The target is a JAB domain-containing protein.

Target sequence: MIVTPEERRAIEQQAVAEYPYEACGVIMTRGRERRLLRCRNAQNELHARDPHRFPRDGRTAYRIDDADRLRMIRLEQDGWSVAVIYHSHVDAGAYFSATDRQQALLQGEPLYPDVTYLVVSVVDRRVAGAAAFRWDPAARDFVPVPLGEPWAGPPAPPAPVERPGERR

Starting nanobody, numbered sequentially along its chain: QVQLAESGGGLVQPGGSLRLSCSASGGITDFPGMGWYRQAPGKQRELVASIMKYKDDITNYADSVKGRFTISRDNVEKRVYLEMNNLKPEDTAVYYCNAQIYFADYWGQGTQVTVSS

A model of the two together, with the target as the first chain:
């Protein structure tokens, strides 16, 4: 199971509350223990401080802030592992973008080969769907994995195309 | 906040060797991706070598250093090393340690390597 019903409700609530900005966070595990860390998206501050280096704001990009990243590291030192990294897409579908793919790789190798990436679509302040992705060593690419029951009401039409420039 | 520190730079003759060392605050070396970059005067910063955490410590090298440089991780001393052999004048640069932590880059202050007669 990728997320529990309680985790799903918390992630959906966070994603709607942070609209029109991307929400982000992680689910960490230690044995049977699970911990949801809803993280702060620092992208707006990075964009404002250095728009040349960070040309997108929090509507189309996310960056887990330093404090949450340090908290994750301290938990890893205490035997926890990241099982899920999630973020939301704002007014777009639940797909694994070129930007998401590029961030997850270093020199063509997965930085986090055992992590499940969860993307939650939020359209017009409502969750419209979600999808999960994992690295497949045989395909050398990220592939969709089953998420269980749907996260939204009736399926939205497929997004017409990925917006140009977003998440390349 | 994670802070990286490099050491081991210096002046060396062509054909010589140096060993660069990188440490992180709190003795943390178990990052998913770490690497060495260099920047010569008037040039852009370029990747020299990278090492990936997981079972085999997968490494990658720039073509210009392949066979001469070796990156390694020592979890006992909690350091990442760059062994530089058969150094050439074109290796002269400031060398920077880099760590990627959950999609963010952290950089050290750099250490100067000068290869000169």
């Amino acid at each position: 199971m990728i997320v529990t019903p309680e985790e799903r409700r918390a992630i959906e609530q966070q994603a709607v509350a942070e609209y029109p900005y991307e929400a982000c966070g992680v689910i960490m595990t230690r044995g049977r223990e699970r911990r949801l860390l809803r993280c702060r998206n620092a992208q707006n501050e990075l964009h404002a401080r250095d728009p040349h280096r960070f040309p997108r704001d929090g509507r189309t990009a996310y960056r887990i802030d330093d404090a949450d990243r340090l908290r994750m590291i301290r938990l890893e030192q205490d035997g926890w592992s990241v099982a899920v990294i999630y973020h939301s897409h704002v007014d777009a579908g639940a797909y694994f973008s070129a930007t998401d793919r590029q961030q997850a790789l270093l020199q063509g190798e997965p930085l986090y080969p055992d992590v499940t990436y969860l993307v939650v679509s939020v359209v017009d302040r409502r969750v419209a769907g979600a999808a999960a992705f994992r690295w497949d060593p045989a395909a050398r690419d990220f592939v969709p994995v089953p998420l269980g029951e749907p996260w939204a009401g009736p399926p939205a039409p497929p997004a017409p195309v990925e917006r140009p420039g977003e998440r390349r | 906040q994670v802070q990286l520190a490099e050491s081991g730079g210096g002046l060396v003759q062509p054909g010589g060797s140096l060993r660069l060392s990188c440490s992180a605050s709190g003795g943390i070396t178990d990052f998913p991706g770490m690497g060495w970059y260099r920047q010569a005067p008037g040039k852009q910063r370029e990747l020299v070598a990278s090492i990936m955490k997981y079972k085999d410590d997968i490494t990658n090298y720039a073509d210009s250093v392949k066979g001469r440089f070796t990156i390694s991780r020592d979890n006992v001393e909690k350091r990442v090393y760059l062994e530089m052999n058969n150094l050439k004048p074109e290796d002269t640069a400031v060398y920077y340690c880099n760590a990627q932590i959950y999609f963010a880059d952290y950089w050290g202050q750099g250490t100067q390597v000068t290869v000169s007669s």

All structures and outcomes here are computed predictions, and none has been confirmed by experiment.

## Trial 1: Positions 30, 55 and 100

The binder receives D30A, K55L and Q100N. Its D30 and K55 have no steady target contact, while Q100 grazes target L106, L111 and Y112. The variant ranks higher and becomes the parent sequence. L55 now rests against target E109, P110 and P113, N100 meets target L111, and A30 stays free. Leucine plausibly suits the nonpolar proline rings, though no replacement is tested alone.

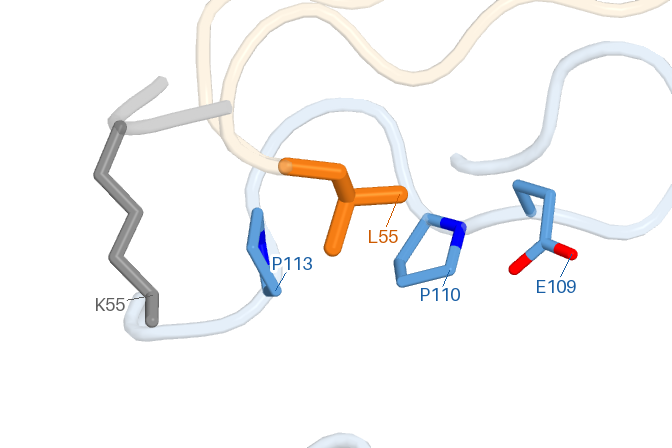
K55L beside target E109, P110 and P113, with the old side chain gray, the new one orange and target residues blue. Only one of the repeated predictions is pictured each time, with dashes for its possible hydrogen bonds; some don't hold up in repeat predictions, and the text doesn't count them.

## Trial 2: Positions 101 and 102

I101L and Y102L alter CDR3. I101 touches target R69 and I73, while Y102 lies against target R69, M72, V82, I85 and Y112 and hydrogen-bonds to E76. The modelled interaction gets stronger, and both replacements carry forward. L101 keeps the same partners. L102 gives up target E76 and V82 but reaches V26 and I64, suggesting a good fit in a largely hydrophobic pocket, although either leucine could supply the gain.

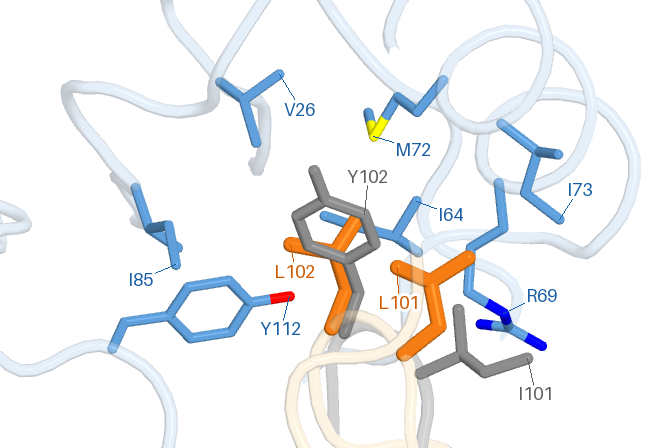
I101L and Y102L among target V26, I64, R69, M72, I73, I85 and Y112.

## Trial 3: Position 32

P32A replaces a CDR1 proline that sits against target L111 and Y112. The design ranks far lower. Alanine makes no lasting contact, so the proline ring probably supplies useful nonpolar surface and may also hold the loop in shape.

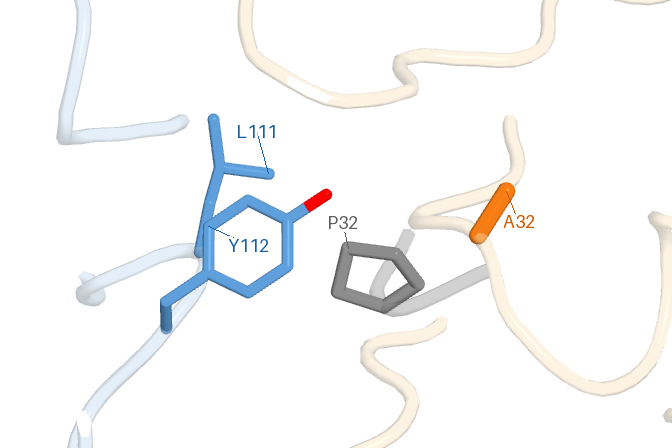
P32A beside target L111 and Y112.

## Trial 4: Positions 26 and 50

G26K in CDR1 comes with S50E in CDR2. G26 has a backbone hydrogen bond to target Q77, and S50 only brushes target L106 and Q107. The pair comes out far behind in the prediction. K26 meets target L70 and E50 meets target Q107, but the binder shifts and its K53 loses a salt bridge to target E76. Either larger, charged side chain could be responsible.

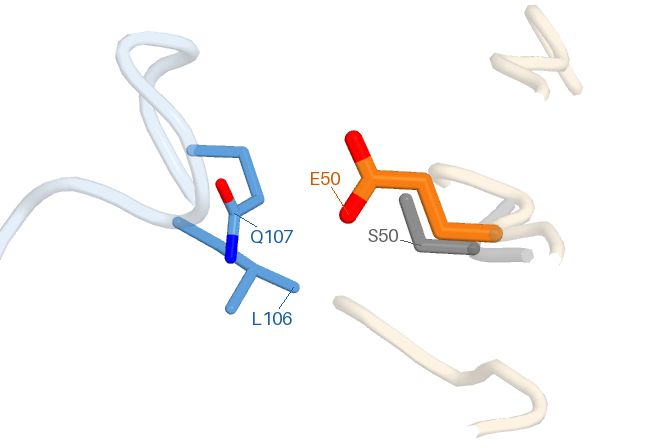
S50E near target L106 and Q107.

## Trial 5: Positions 102 and 103

L102D and F103N change the tip of CDR3. L102 fills the pocket around target V26, I64 and M72, and F103 contacts target I85, Q103, A104, L111, Y112 and Y117. This variant ranks far below the parent sequence. It cannot be placed reliably, so its contacts are unknown. Burying charged or polar groups in such nonpolar surroundings is probably costly.

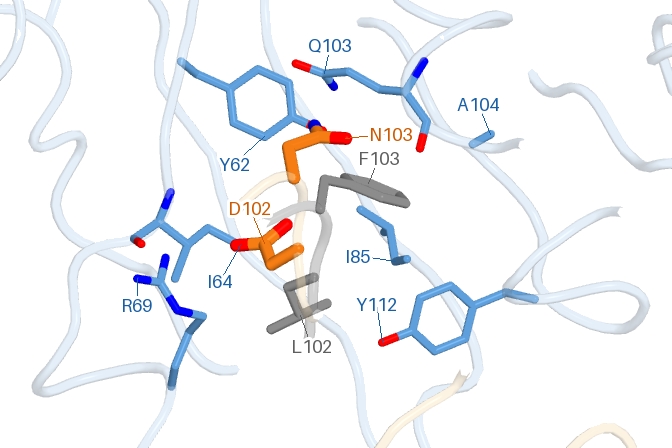
L102D and F103N laid onto the parent pose, near target I64, R69, I85, Q103 and Y112.

## Trial 6: Positions 50, 102 and 103

S50G, L102I and F103L replace the serine skimming target L106 and Q107 and the two CDR3 residues that share target I85 and Y112. The modelled interaction gets weaker. G50 has no stable partner, I102 misses target V26 and I64, and L103 retains only target Q103. Shape and size seem to matter beyond hydrophobicity, though the three effects cannot be separated.

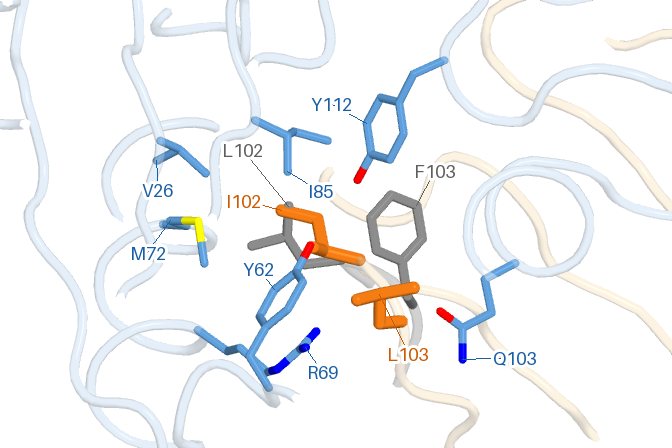
L102I and F103L with target V26, R69, M72, I85, Q103 and Y112.

## Trial 7: Position 102

L102Q changes only the leucine that reaches target V26, I64 and M72. The design falls far behind in the prediction. Glutamine moves to target Q103, A104 and L111 and hydrogen-bonds to Y117, while binder F103 loses target Q103 and A104. The amide apparently suits the pocket poorly and displaces its neighbour.

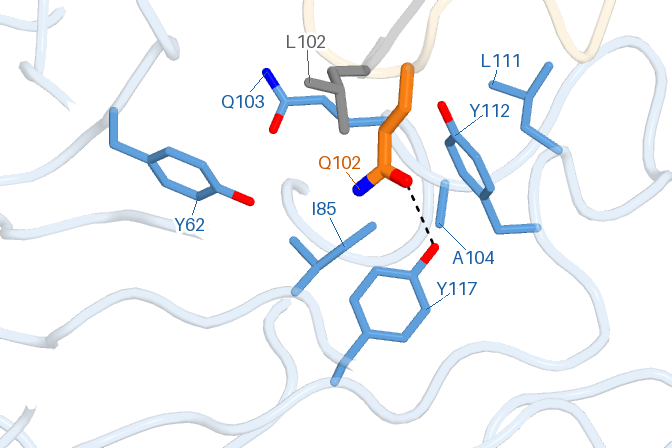
L102Q with target Q103, A104, L111, Y112 and Y117.

## Trial 8: Positions 54, 100 and 103

This trial combines Y54H, N100D and F103Y. Y54 in CDR2 touches target Y112 and P113, N100 touches target L111, and F103 nestles among target residues including I85, L111 and Y117. The result ranks much lower. H54 loses target Y112, D100 stays on L111, and Y103 contacts only target Y62 and Q103. The added hydroxyl may not fit the phenylalanine's site, but the other replacements could also contribute.

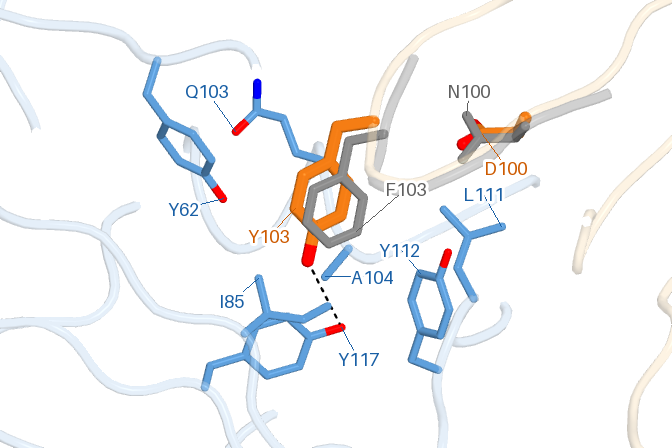
F103Y and N100D with target Y62, I85, Q103, L111 and Y117.

## Trial 9: Position 54

Y54L replaces the tyrosine lying on target Y112 and P113. The ranking is essentially unchanged, and the parent sequence stays. Leucine keeps both partners, although some CDR3 contacts lapse, suggesting that this position needs suitable nonpolar surface more than an aromatic ring.

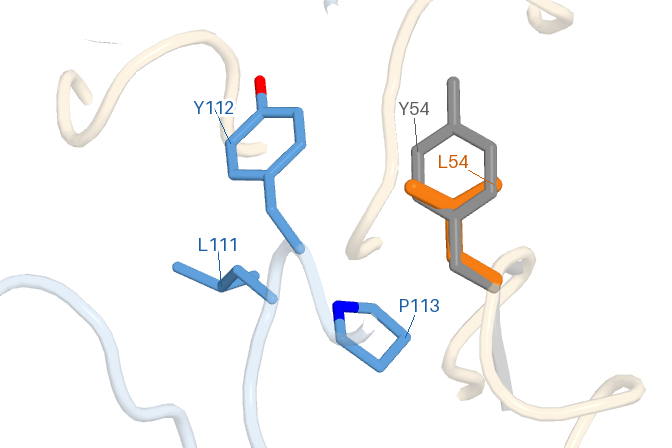
Y54L beside target L111, Y112 and P113.

## Trial 10: Positions 30 and 102

A30I enlarges a CDR1 alanine now touching target I73 and E76, and L102Y restores tyrosine where leucine reaches target V26 and I64. The prediction comes out about level, and neither is kept. I30 adds target Q77, while Y102 trades V26 and I64 for V82 and a hydrogen bond to target E76. Tyrosine appears to be a workable alternative, though the two replacements might offset each other.

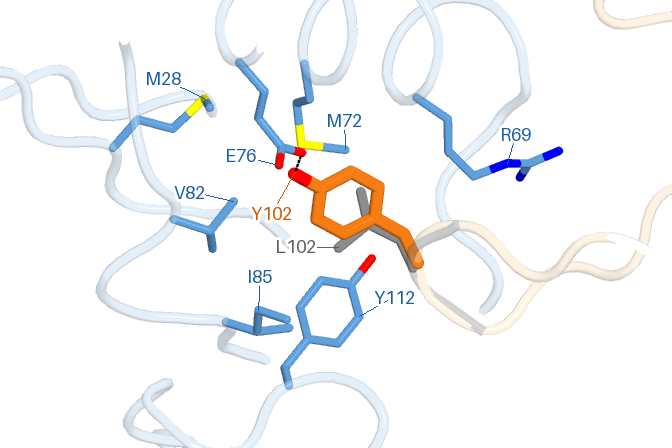
L102Y with target R69, M72, E76, V82, I85 and Y112.

## Trial 11: Positions 52 and 54

M52N and Y54W alter CDR2, where M52 covers target L106, E109 and L111, and Y54 covers target Y112 and P113. The variant ranks lower. N52 exchanges the methionine's packing for a hydrogen bond to the backbone of target P110, and W54 holds only P113. The new bond probably fails to repay the lost nonpolar contact.

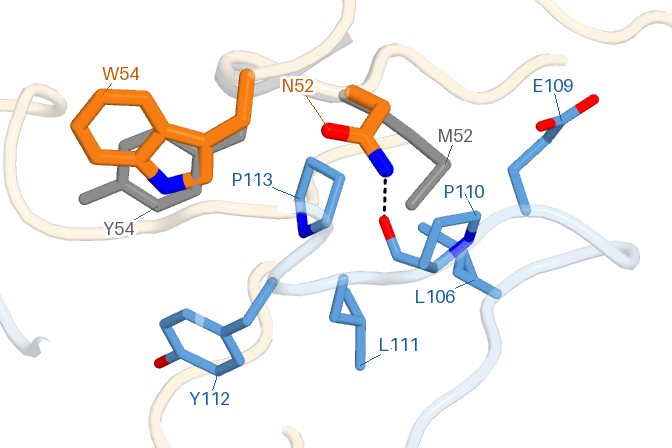
M52N and Y54W with target L106 and the stretch from E109 to P113.

## Trial 12: Positions 30 and 54

A30M and Y54Q replace the alanine on target I73 and E76 and the tyrosine on target Y112 and P113. Together they weaken the modelled interaction. M30 adds target Q77, but Q54 loses Y112, and binder L55 leaves target E109, P110 and P113. A polar residue at 54 may loosen this part of CDR2, although methionine's share is unknown.

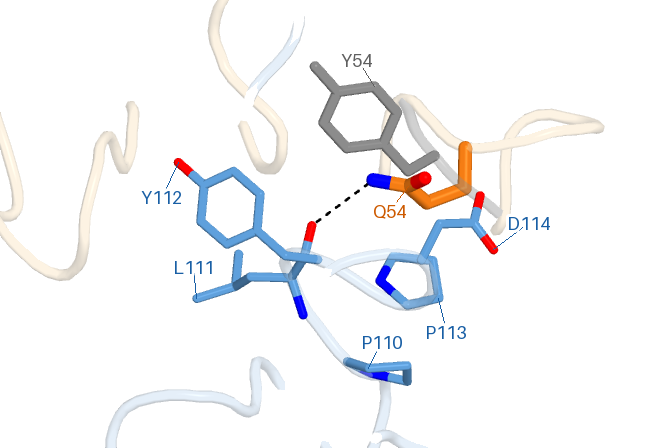
Y54Q beside target P110, L111, Y112, P113 and D114.

## Trial 13: Position 32

P32Y substitutes tyrosine for the proline on target L111 and Y112. The design comes out far behind in the prediction. No dependable pose emerges, so contacts cannot explain the drop. Taken with P32A, it suggests a need for proline's particular shape or backbone constraint.

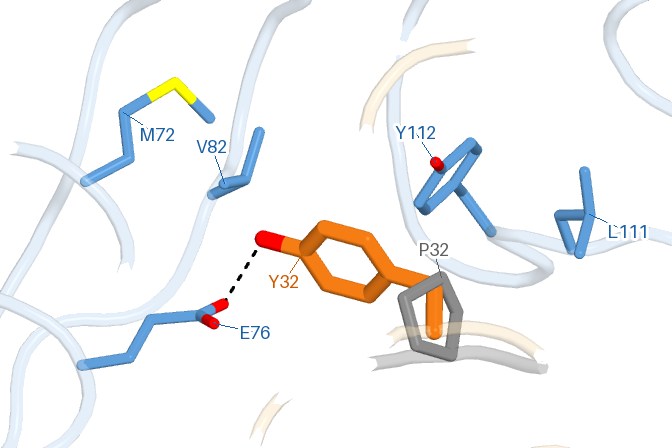
P32Y with target M72, E76, V82, L111 and Y112.

## Trial 14: Position 58

I58K changes a CDR2 residue with no consistent target contact in the parent sequence. It comes out ahead in the prediction and is carried forward. K58 lies along target E109 and forms a salt bridge with it. This lone replacement probably helps by bringing a long, positively charged side chain to the acidic group.

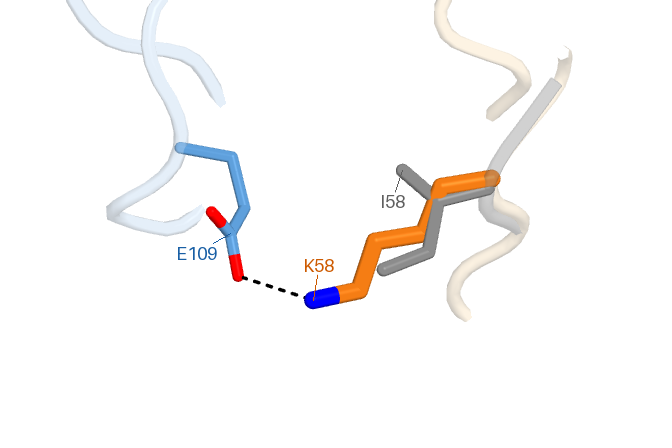
I58K beside target E109.

## Trial 15: Positions 29 and 55

T29H replaces a CDR1 threonine hydrogen-bonded to target E76, and L55R replaces the leucine on target E109, P110 and P113. The pair ranks lower. H29 touches target E76 without the hydrogen bond, while R55 forms a salt bridge to target E109 and keeps P113 but loses P110. With binder K58 already paired to that glutamate, a second charge may add too little to cover these losses.

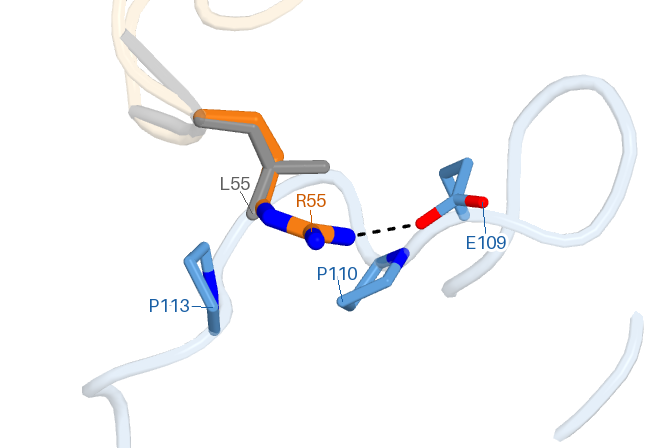
L55R beside target E109, P110 and P113.

## What this target wants

The best design comes from trial 14 and ranks far higher than the start. It carries D30A, K55L, I58K, Q100N, I101L and Y102L.

Final sequence: QVQLAESGGGLVQPGGSLRLSCSASGGITAFPGMGWYRQAPGKQRELVASIMKYLDDKTNYADSVKGRFTISRDNVEKRVYLEMNNLKPEDTAVYYCNANLLFADYWGQGTQVTVSS

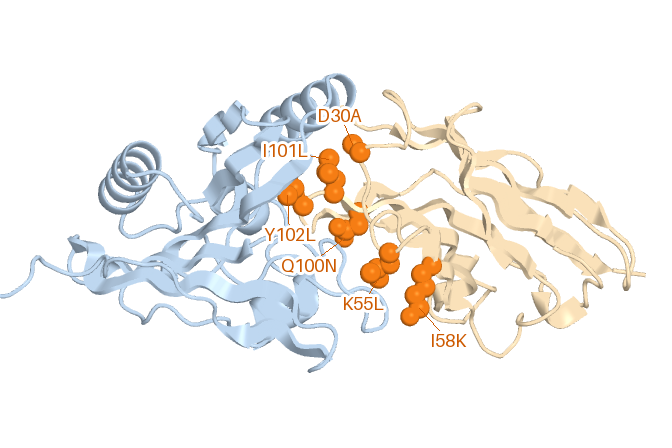
The final complex, with the target pale blue, the binder pale orange and side chains that differ from the start as orange spheres.

The predictions favor a hydrophobic centre to the interface. Binder position 102 suits leucine, or apparently tyrosine, in the pocket by target M72, I85 and Y112. Phenylalanine is favored at 103, although its alternatives appear only alongside other replacements. Binder P32 is best kept against target L111 and Y112, since alanine and tyrosine each rank far lower.

Along the target loop from L106 to P113, the predictions favor nonpolar surface from CDR2: methionine at 52, tyrosine or leucine at 54, and leucine at 55. Charge helps at binder position 58, where lysine reaches target E109 without sacrificing a contact. The best model also retains polar links from binder T29 and K53 to target E76, and from binder G26 to target Q77.

The predictions argue against glutamine at binder position 102 and against replacing P32. Less directly, the combined trials discourage aspartate at 102, smaller or more polar residues at 103, bulky charges at 26 and 50 together, and trading CDR2 packing for a new hydrogen bond or salt bridge.